# Fitting an antibody to an acidic helical surface

How does a protein grip a surface crowded with carboxylates? Each acidic side chain is comfortable in water, and a binder that covers it must offer a hydrogen bond or an opposite charge in exchange. That is the problem posed by our target, a protein from Pseudomonadota containing a class I aminoacyl-tRNA synthetase anticodon-binding domain. The site lies on helices rich in aspartate and glutamate, with a few basic and nonpolar residues among them.

The target sequence: MVLSCDSLFADKINYDEASAGKFLKNEIISPLEDVVDSLRESDWNQESISEALKSVCEKHEIGFGKIGQPIRIAVTGGTQSPSIDQTLILLDQETVVDRIDAAIEYIKENSNEET

The starting antibody Fv: VH: QVQLVQSGAEVKKPGSSVKVSCKASGGTSKYEYDSWVRQAPGQGLEWMGWIAPTVGKTNYAQKFQGRVIITADESSNTAYMELNSLKSEDTAVYYCAKGYYRPRTRKTPSNAGFFRIWGQGTMVTVSS VL: DIVLTQTPLSLPVSLGDQASISCRSSQSLLDSSGNNYLHWYLQKPGQSPKLLIYKASWRASGVPDRFSGSGSGTDFTLKISRVEAEDLGVYFCSQSLSPLSITFGAGTKLELK

Structure prediction before any mutation:
């Protein structure tokens, strides 16, 4: 198992700084906001989670890889884990939603692209 | 699965106050707010206000400003709505409902106004 | 406050009909991220409202695919492709562009002819 016990029980996730710098960018905020909304409305099983993520990708006309690494960093702190649906199902729904919201906040706080 | 259970029906006289409780059971998220919506008999829905306990913020609809007090007790997962100076026009079913807001980088929660989970409603009748 | 105008206020149908309900907003509900903060609820007789559609077009969990939402900005539509008996009740649109002023439409009663 690649996912550590620490990330399963942590109150706060510490991001790998190199990974966060690469993947937690302004352009992913809107897709991640839709991910939060969709996951909060989904049944908590792999099929429903996968369908929710697919629907966000379709709306934004992006490949799954575009949201996968940002979500993985949000919930585990890094880029080393099983497939995203397998990773998310190991956590409860509220934990996943809260961690993705925290990543969105992190992106906004570290944005230097404001005019 | 979260459920919202409200206190029972009340009959009140004009000029008095009512306090309705709403207890959440099951799991809760730290970024939820408790909203109150009422419905007069045969009428539509009217939003009254909300409380976001984890950030200590409340907001009231302009129509109810000065008459409504919304509070929460996080230790019991219970929200309260108190409506003062009751009039016959306040006769309605009062619902609590849960919404969701995003963390501190948003001045207002842009998607917190849709309500997935509703209480069963509390009938409040105001008559002399 | 943002005013939502629903039409029609009453919609008589036969089971199996298509149904279409309109909600028009006094100002745009579209934000800078491309989300429309318009939501649809069904209130069946004697029950609490139930969320059907959020953000104009996203179906809530457990809502059948015969329900669809569309529209953007100020004009929104809820469609039911084949009305079933369980669909009867009052449909409300609601807006949440600002959480400081959440408003509802007056409702559309879907009822049998």
């Amino acid at each position: 198992m690649v996912l550590s016990c620490d990330s399963l029980f942590a109150d706060k996730i510490n991001y790998d700084e190199a990974s966060a710098g690469k993947f937690l960018k302004n352009e992913i905020i809107s897709p991640l906001e839709d991910v939060v909304d969709s996951l909060r409305e989904s049944d908590w099983n792999q099929e429903s989670i996968s369908e929710a993520l697919k629907s966000v990708c379709e709306k934004h006309e992006i490949g799954f890889g575009k949201i996968g690494q940002p979500i993985r960093i949000a919930v585990t702190g890094g880029t080393q884990s099983p497939s995203i649906d397998q990773t998310l199902i190991l956590l409860d729904q509220e934990t996943v939603v809260d961690r993705i919201d925290a990543a969105i906040e992190y992106i906004k706080e570290n944005s230097n692209e404001e005019t | 699965q979260v459920q919202l259970v409200q206190s029972g029906a009340e009959v009140k006289k004009p000029g008095s106050s009512v306090k309705v409780s709403c207890k959440a059971s099951g799991g809760t998220s730290k970024y939820e707010y408790d909203s109150w919506v009422r419905q007069a008999p045969g009428q539509g829905l009217e939003w009254m206000g909300w409380i976001a306990p984890t950030v200590g913020k409340t907001n009231y609809a302009q129509k109810f400003q000065g008459r409504v007090i919304i509070t929460a007790d996080e230790s019991s997962n219970t929200a309260y709505m108190e409506l003062n100076s009751l009039k016959s026009e306040d006769t309605a079913v009062y619902y609590c409902a849960k919404g969701y807001y995003r963390p501190r980088t948003r001045k207002t929660p842009s998607n917190a106004g849709f309500f997935r989970i509703w209480g069963q409603g509390t009938m409040v009748t105001v008559s002399s | 406050d943002i005013v939502l105008t629903q039409t029609p206020l009453s919609l008589p149908v036969s089971l199996g009909d298509q149904a279409s309900i309109s909600c028009r907003s006094s100002q745009s509900l579209l934000d800078s991220s491309g989300n429309n903060y318009l939501h649809w609820y069904l209130q069946k007789p004697g029950q609490s409202p139930k969320l059907l559609i959020y953000k104009a077009s996203w179906r809530a969990s457990g809502v059948p695919d015969r329900f669809s939402g569309s529209g953007s900005g100020t004009d929104f539509t809820l469609k039911i492709s084949r009305v079933e008996a369980e669909d009867l009740g009052v449909y409300f649109c609601s807006q949440s562009l600002s959480p400081l002023s959440i408003t509802f439409g007056a409702g559309t009663k879907l009822e049998l002819k």

Antibody residues carry H: or L: for the heavy or light chain, and target residues have no prefix. Numbering is sequential along each chain and follows no antibody scheme. All structures and binding outcomes here are computational estimates, and none has been measured. Each mutant is made from the best design so far and compared with it.

## The heavy-chain loops along the acidic helix

What happens in CDR-H1 with H:Y31P? The edit is predicted to impair binding. The tyrosine rests against D98, while the proline mutant cannot be placed on the target with confidence. Proline removes both the aromatic ring and the backbone NH, and it restricts the loop's shape, so we cannot conclude that the ring itself is needed.

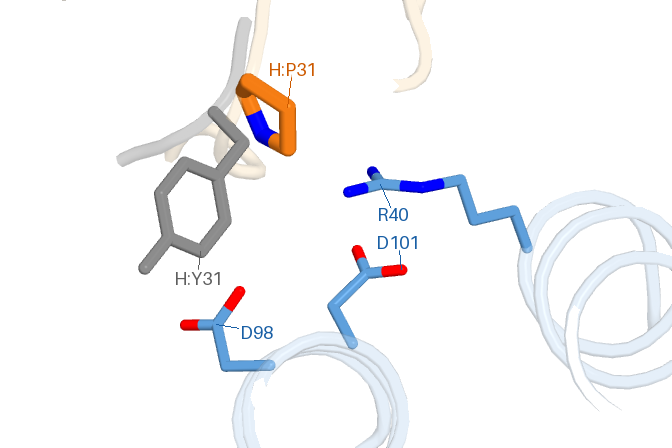
H:Y31P is shown near R40, D98 and D101, with the old side chain gray, the new one orange and target residues blue. Each close-up shows one of several predicted models, with close polar atoms joined by dashes; the description keeps to bonds found in a majority of the models.

How about editing three loops together, with H:Y31N+H:P103K+L:S33N? This combination is expected to reduce affinity. Beforehand, H:Y31 lies against D98, H:P103 against D101, and L:S33 just grazes S30 and E33. No reliable arrangement emerges for the mutant, and this comparison cannot divide the blame among the edits.

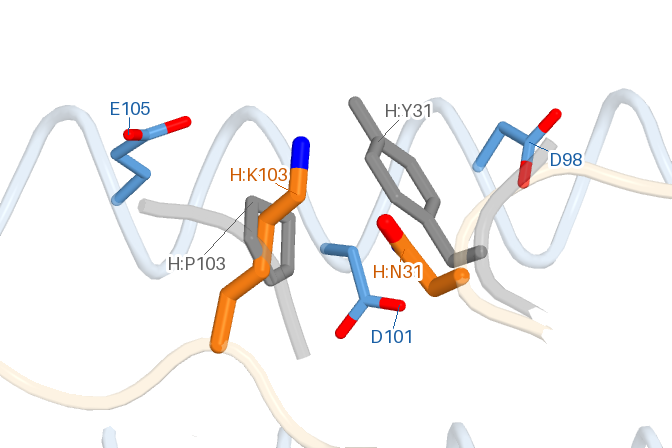
H:P103K and H:Y31N are overlaid on the earlier pose beside D98, D101 and E105.

Does H:T105L, in CDR-H3, make a difference? It is predicted to be harmful. The threonine only brushes E105 and E109, and where the leucine would sit is uncertain. Plausibly, a larger hydrocarbon near these glutamates displaces water without offering any polar partner in return.

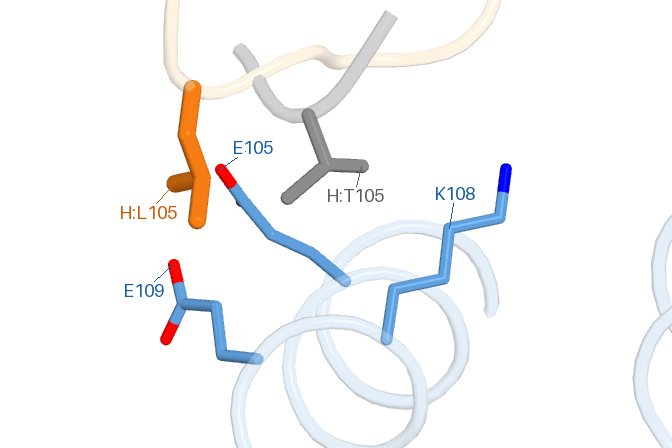
H:T105L is overlaid on the earlier pose near E105, K108 and E109.

## CDR-H3 at the middle of the site

What should we expect from H:Y100D? The modelled interface deteriorates. The tyrosine packs against V36, R40 and D101 and also hydrogen-bonds to D101. The mutant has no dependable pose, but aspartate probably fills too little of that space and brings negative charge into an acidic neighbourhood.

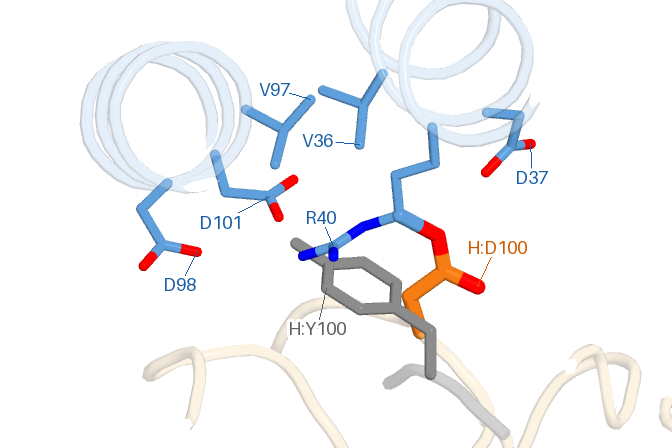
H:Y100D is shown among V36, D37, R40 and D101.

And what of H:Y100L+H:R102S+L:S61L? Together these edits are predicted to destabilize the complex. In the starting design, H:R102 forms a salt bridge with D37, hydrogen-bonds to the backbone of E33 and lies along E33 and V36, while L:S61 hydrogen-bonds to D43. The new contacts are unresolved. Leucine side chains cannot hydrogen-bond and serine lacks arginine's reach and charge, so several losses may contribute.

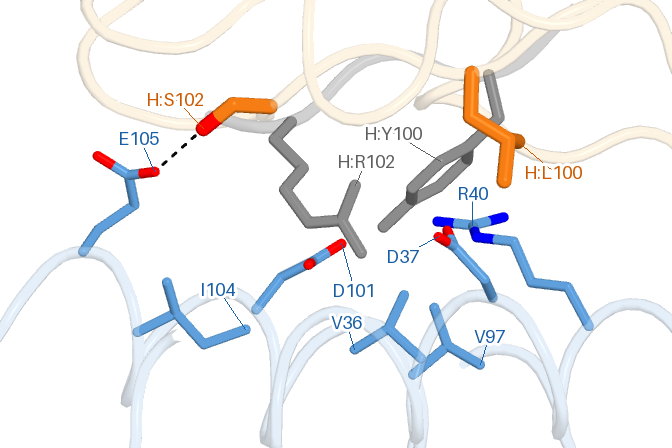
H:R102S and H:Y100L appear with V36, D37, R40 and D101.

Can glutamine stand in for that arginine, as H:R102Q? The swap is expected to reduce affinity. Glutamine can still donate hydrogen bonds, but it is shorter and neutral and cannot form the salt bridge with D37. That is a likely cause, though there is no trustworthy model of the mutant complex to confirm it.

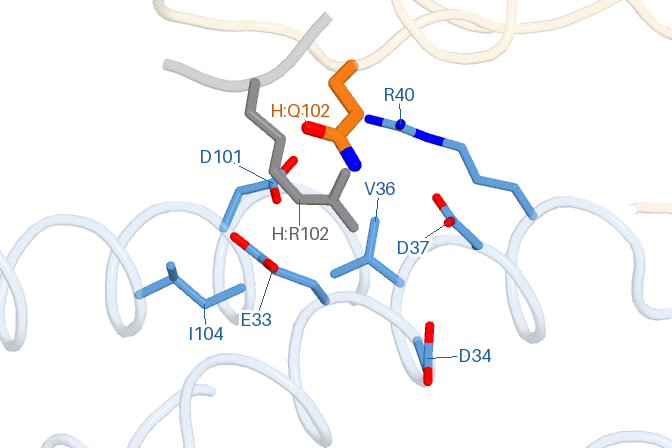
H:R102Q is shown beside E33, V36 and D37.

How does the site respond to H:Y31W+H:R102K+H:P103R? This mutant is predicted to impair binding. It alters the residues touching D98, D37 and D101, and its placement becomes uncertain. Although it keeps an aromatic ring at H:31 and a cation at H:102, and adds another cation, those broad properties do not seem to be enough.

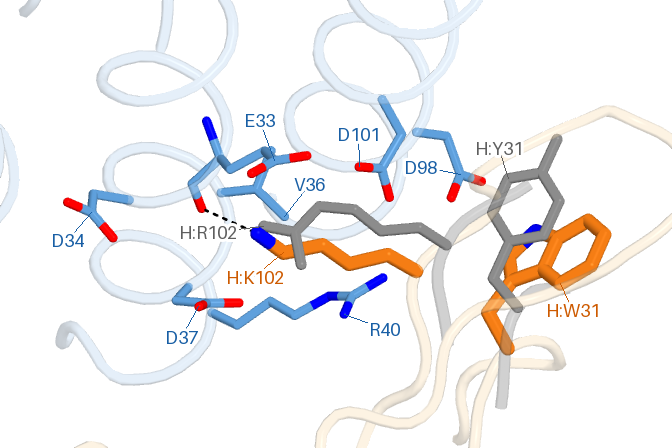
H:R102K and H:Y31W appear with E33, D37, R40 and D98.

What does H:P103K do by itself? Alone, it is predicted to be harmful. The proline sits against D101, so a lysine might seem a natural partner, yet no convincing bound arrangement results. Perhaps the long side chain fits poorly at this point in the loop, despite the opposite charge nearby.

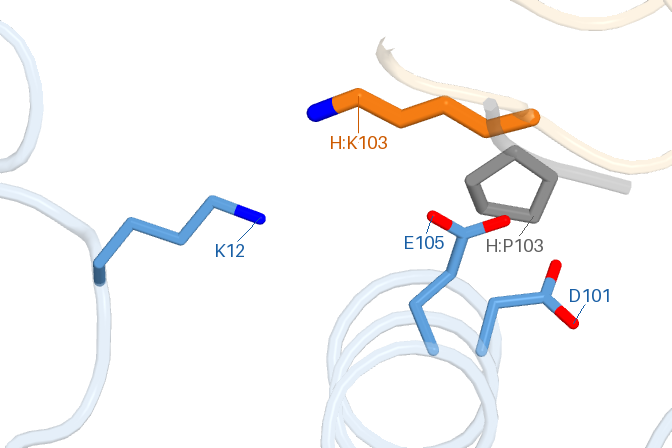
H:P103K is shown with K12, D101 and E105.

Would asparagine behave differently, in H:P103N? This edit is predicted to be harmless, with about the same outcome as the starting design. A backbone hydrogen bond to D101 replaces the proline's packing, and H:R102 trades its hydrogen bond to the backbone of E33 for a salt bridge with that residue. A compact side chain seems tolerable here, but with no clear gain the proline stays.

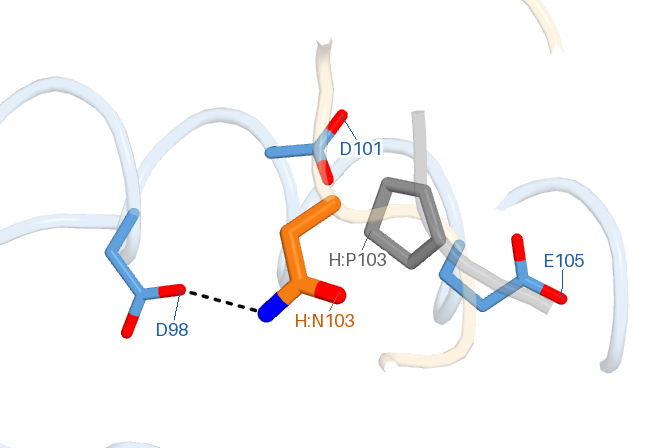
H:P103N is shown near D98, D101 and E105.

What if an aromatic ring replaces the neighbouring arginine, in H:R102F? The change is predicted to destabilize the complex. Phenylalanine could in principle cover V36, but it cannot reproduce the polar bonds to D37 and E33, and the mutant finds no well-defined position. Taken with the glutamine result, this suggests that the site favors arginine's combination of length, charge and hydrogen bonding.

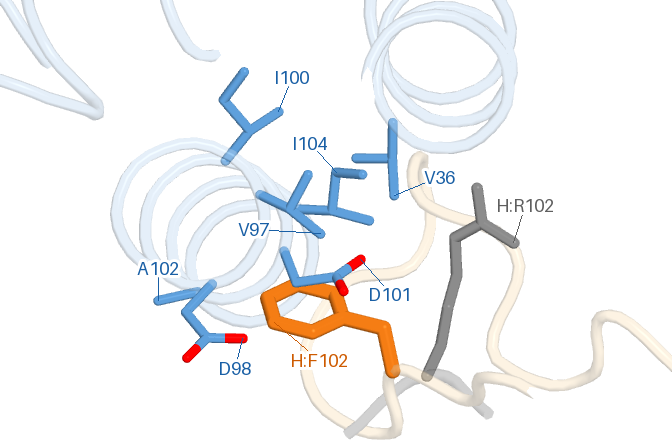
H:R102F is overlaid on the earlier pose with V36, V97, D101 and I104.

## The light chain and the heavy-chain loops

Does the framework edit L:Y54I matter? It is expected to reduce affinity. The tyrosine leans on E41, and the isoleucine's contacts cannot be read reliably. A shorter, branched side chain may fail to supply the flat surface that the ring offers. The starting design remains the best design so far.

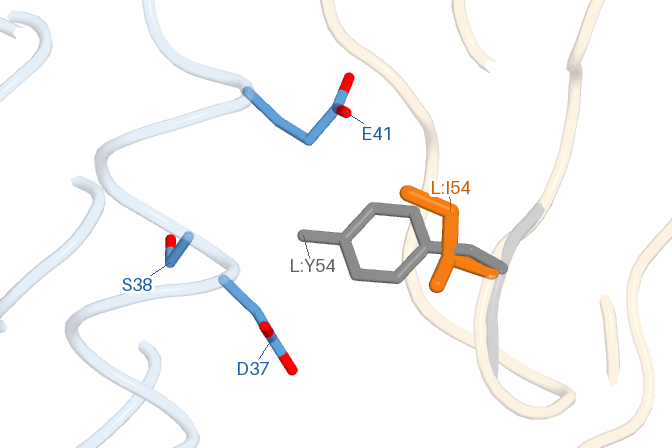
L:Y54I is overlaid on the earlier pose beside D37, S38 and E41.

What comes of H:S29F+H:Y31K+L:N35H? The modelled interface improves greatly, and this mutant becomes the best design so far. H:S29 touches E94 and hydrogen-bonds to D98, whereas H:F29 spreads across R40, Q93, E94 and V97. Long polar side chains have hydrocarbon stems, so even a charged surface can seat a ring. H:K31 gives up the tyrosine's packing on D98 and only skims R40 and D98.

On the light chain, the hydrogen bond from L:N35 to K59 gives way to bonds from L:H35 to S30, E33 and D34, with the histidine also packing against S30 and E33. The antibody shifts on the target, the backbone of H:K30 bonds to E94, and L:S57 takes up hydrogen bonding to K59. The phenylalanine and histidine look like plausible contributors, but no mutant isolates any of these edits. All three are carried forward.

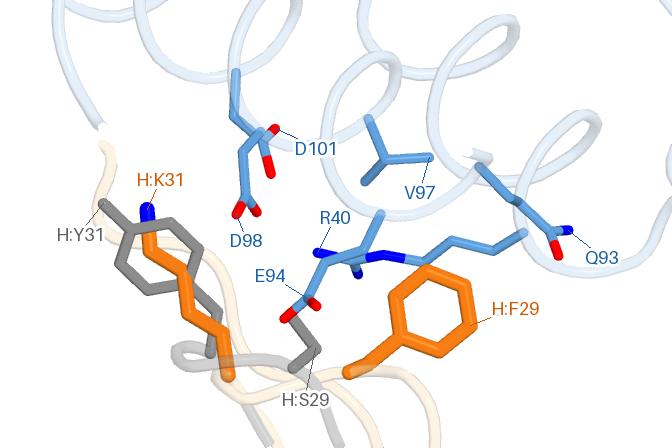
H:S29F and H:Y31K appear with R40, Q93, E94, V97 and D98.

From there, where does H:R104I+L:S33L+L:H35I lead? It is predicted to impair binding severely, and the edits are dropped. In the best design so far, the backbone of H:R104 hydrogen-bonds to E105, L:S33 bonds to S30 and E33, and L:H35 makes the contacts just described. The mutant has no credible bound pose. Putting hydrocarbon in place of these polar side chains probably leaves acidic groups without partners, though the share of each edit is unknown.

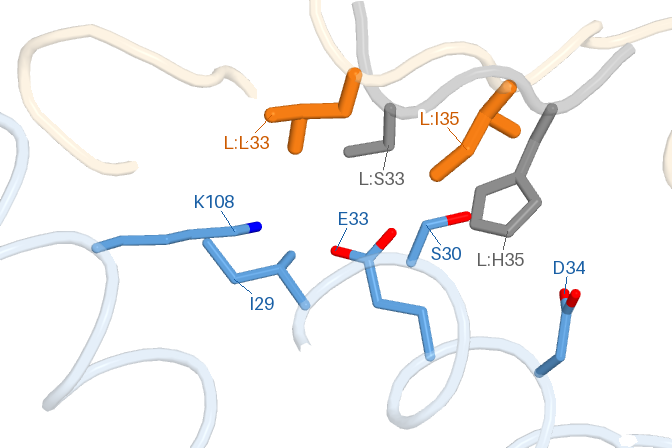
L:H35I and L:S33L are shown near S30, E33 and D34.

## The tip and base of CDR-H3

What does H:T105R do? It is expected to enhance affinity, and it joins the best design so far. Where threonine scarcely reaches E105, arginine lies along E105 and E109, forms a salt bridge with E109 and makes a backbone hydrogen bond to E105. Elsewhere, H:E32 regains the starting design's salt bridge with R40 and H:Y100 recovers its packing on V36 and its bond to D101, while L:S61 loses a hydrogen bond to the backbone of E41. The contrast with leucine, although tried in a different background, suggests that charge and reach matter more here than bulk.

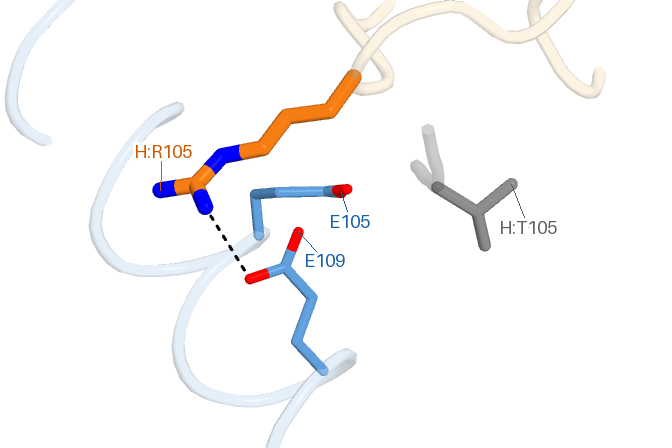
H:T105R is shown with E105 and E109, the earlier binder overlaid on the new pose.

How does H:R116L, at the base of the loop, fare? The edit is predicted to destabilize the complex and is not kept. The arginine forms a salt bridge with E41 but sits close to the like charge of R40. Leucine removes that repulsion and merely packs against E41. Meanwhile H:Y100 exchanges its V36 packing and D101 bond for a bond to D37, H:R102 loses a salt bridge with E33, and H:K30 and H:K31 gain packing on E94 and D98, respectively. Pairing with E41 seems worth the repulsion, though the wider rearrangement may also count.

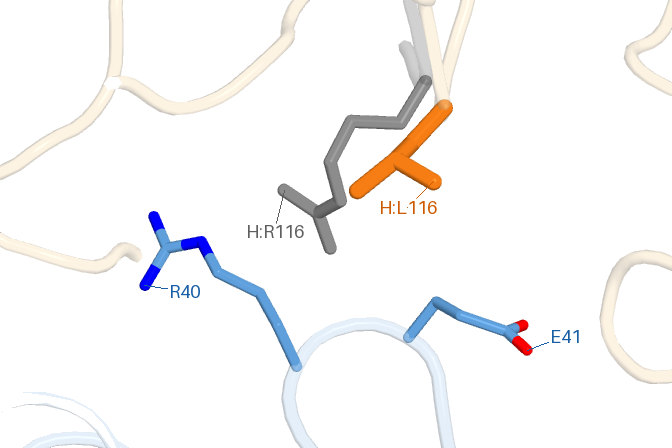
H:R116L is shown beside R40 and E41.

## The whole interface

The best design overall carries H:S29F+H:Y31K+H:T105R+L:N35H. Its interface is modelled with confidence, and it is predicted to bind far better than the starting design.

Its sequence: VH: QVQLVQSGAEVKKPGSSVKVSCKASGGTFKKEYDSWVRQAPGQGLEWMGWIAPTVGKTNYAQKFQGRVIITADESSNTAYMELNSLKSEDTAVYYCAKGYYRPRRRKTPSNAGFFRIWGQGTMVTVSS VL: DIVLTQTPLSLPVSLGDQASISCRSSQSLLDSSGHNYLHWYLQKPGQSPKLLIYKASWRASGVPDRFSGSGSGTDFTLKISRVEAEDLGVYFCSQSLSPLSITFGAGTKLELK

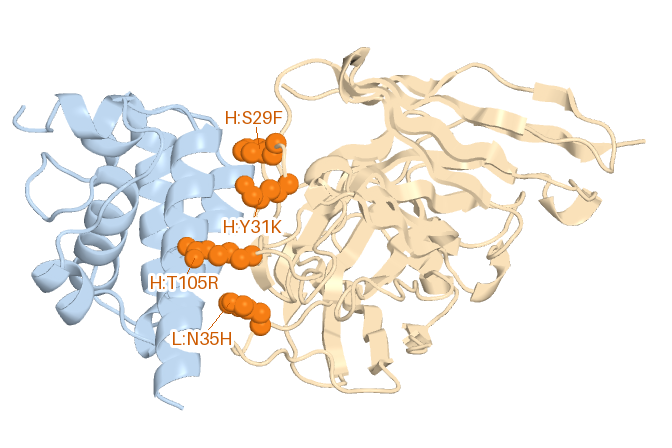
The final complex is shown with the target pale blue, the binder pale orange and the side chains that differ from the start as orange spheres.

So what does this target want from a binder? The predictions favor long cations placed where they can reach particular carboxylates: H:R102 at E33 and D37, H:R105 at E109, and H:R116 at E41. The final model also pairs H:K31 with D98, H:R104 with E105, L:K55 with D34 and D37, and the acidic H:E32 with R40, although no single edit tests those pairs.

Around these charges, the predictions favor rings. Tyrosine suits H:100, over V36 and R40, and is preferred to isoleucine at L:54. In the final model, H:F29 covers R40, Q93 and E94, L:W58 lies against V56 and its neighbours, and L:H35 joins L:S33 in offering polar groups to the patch at S30 and E33.

They disfavor aliphatic replacements for polar residues facing acids, aspartate at H:100, proline at H:31 and lysine at H:103, where compact proline or asparagine fits. Even on this acidic surface, added positive charge is predicted to help only where its position suits the target.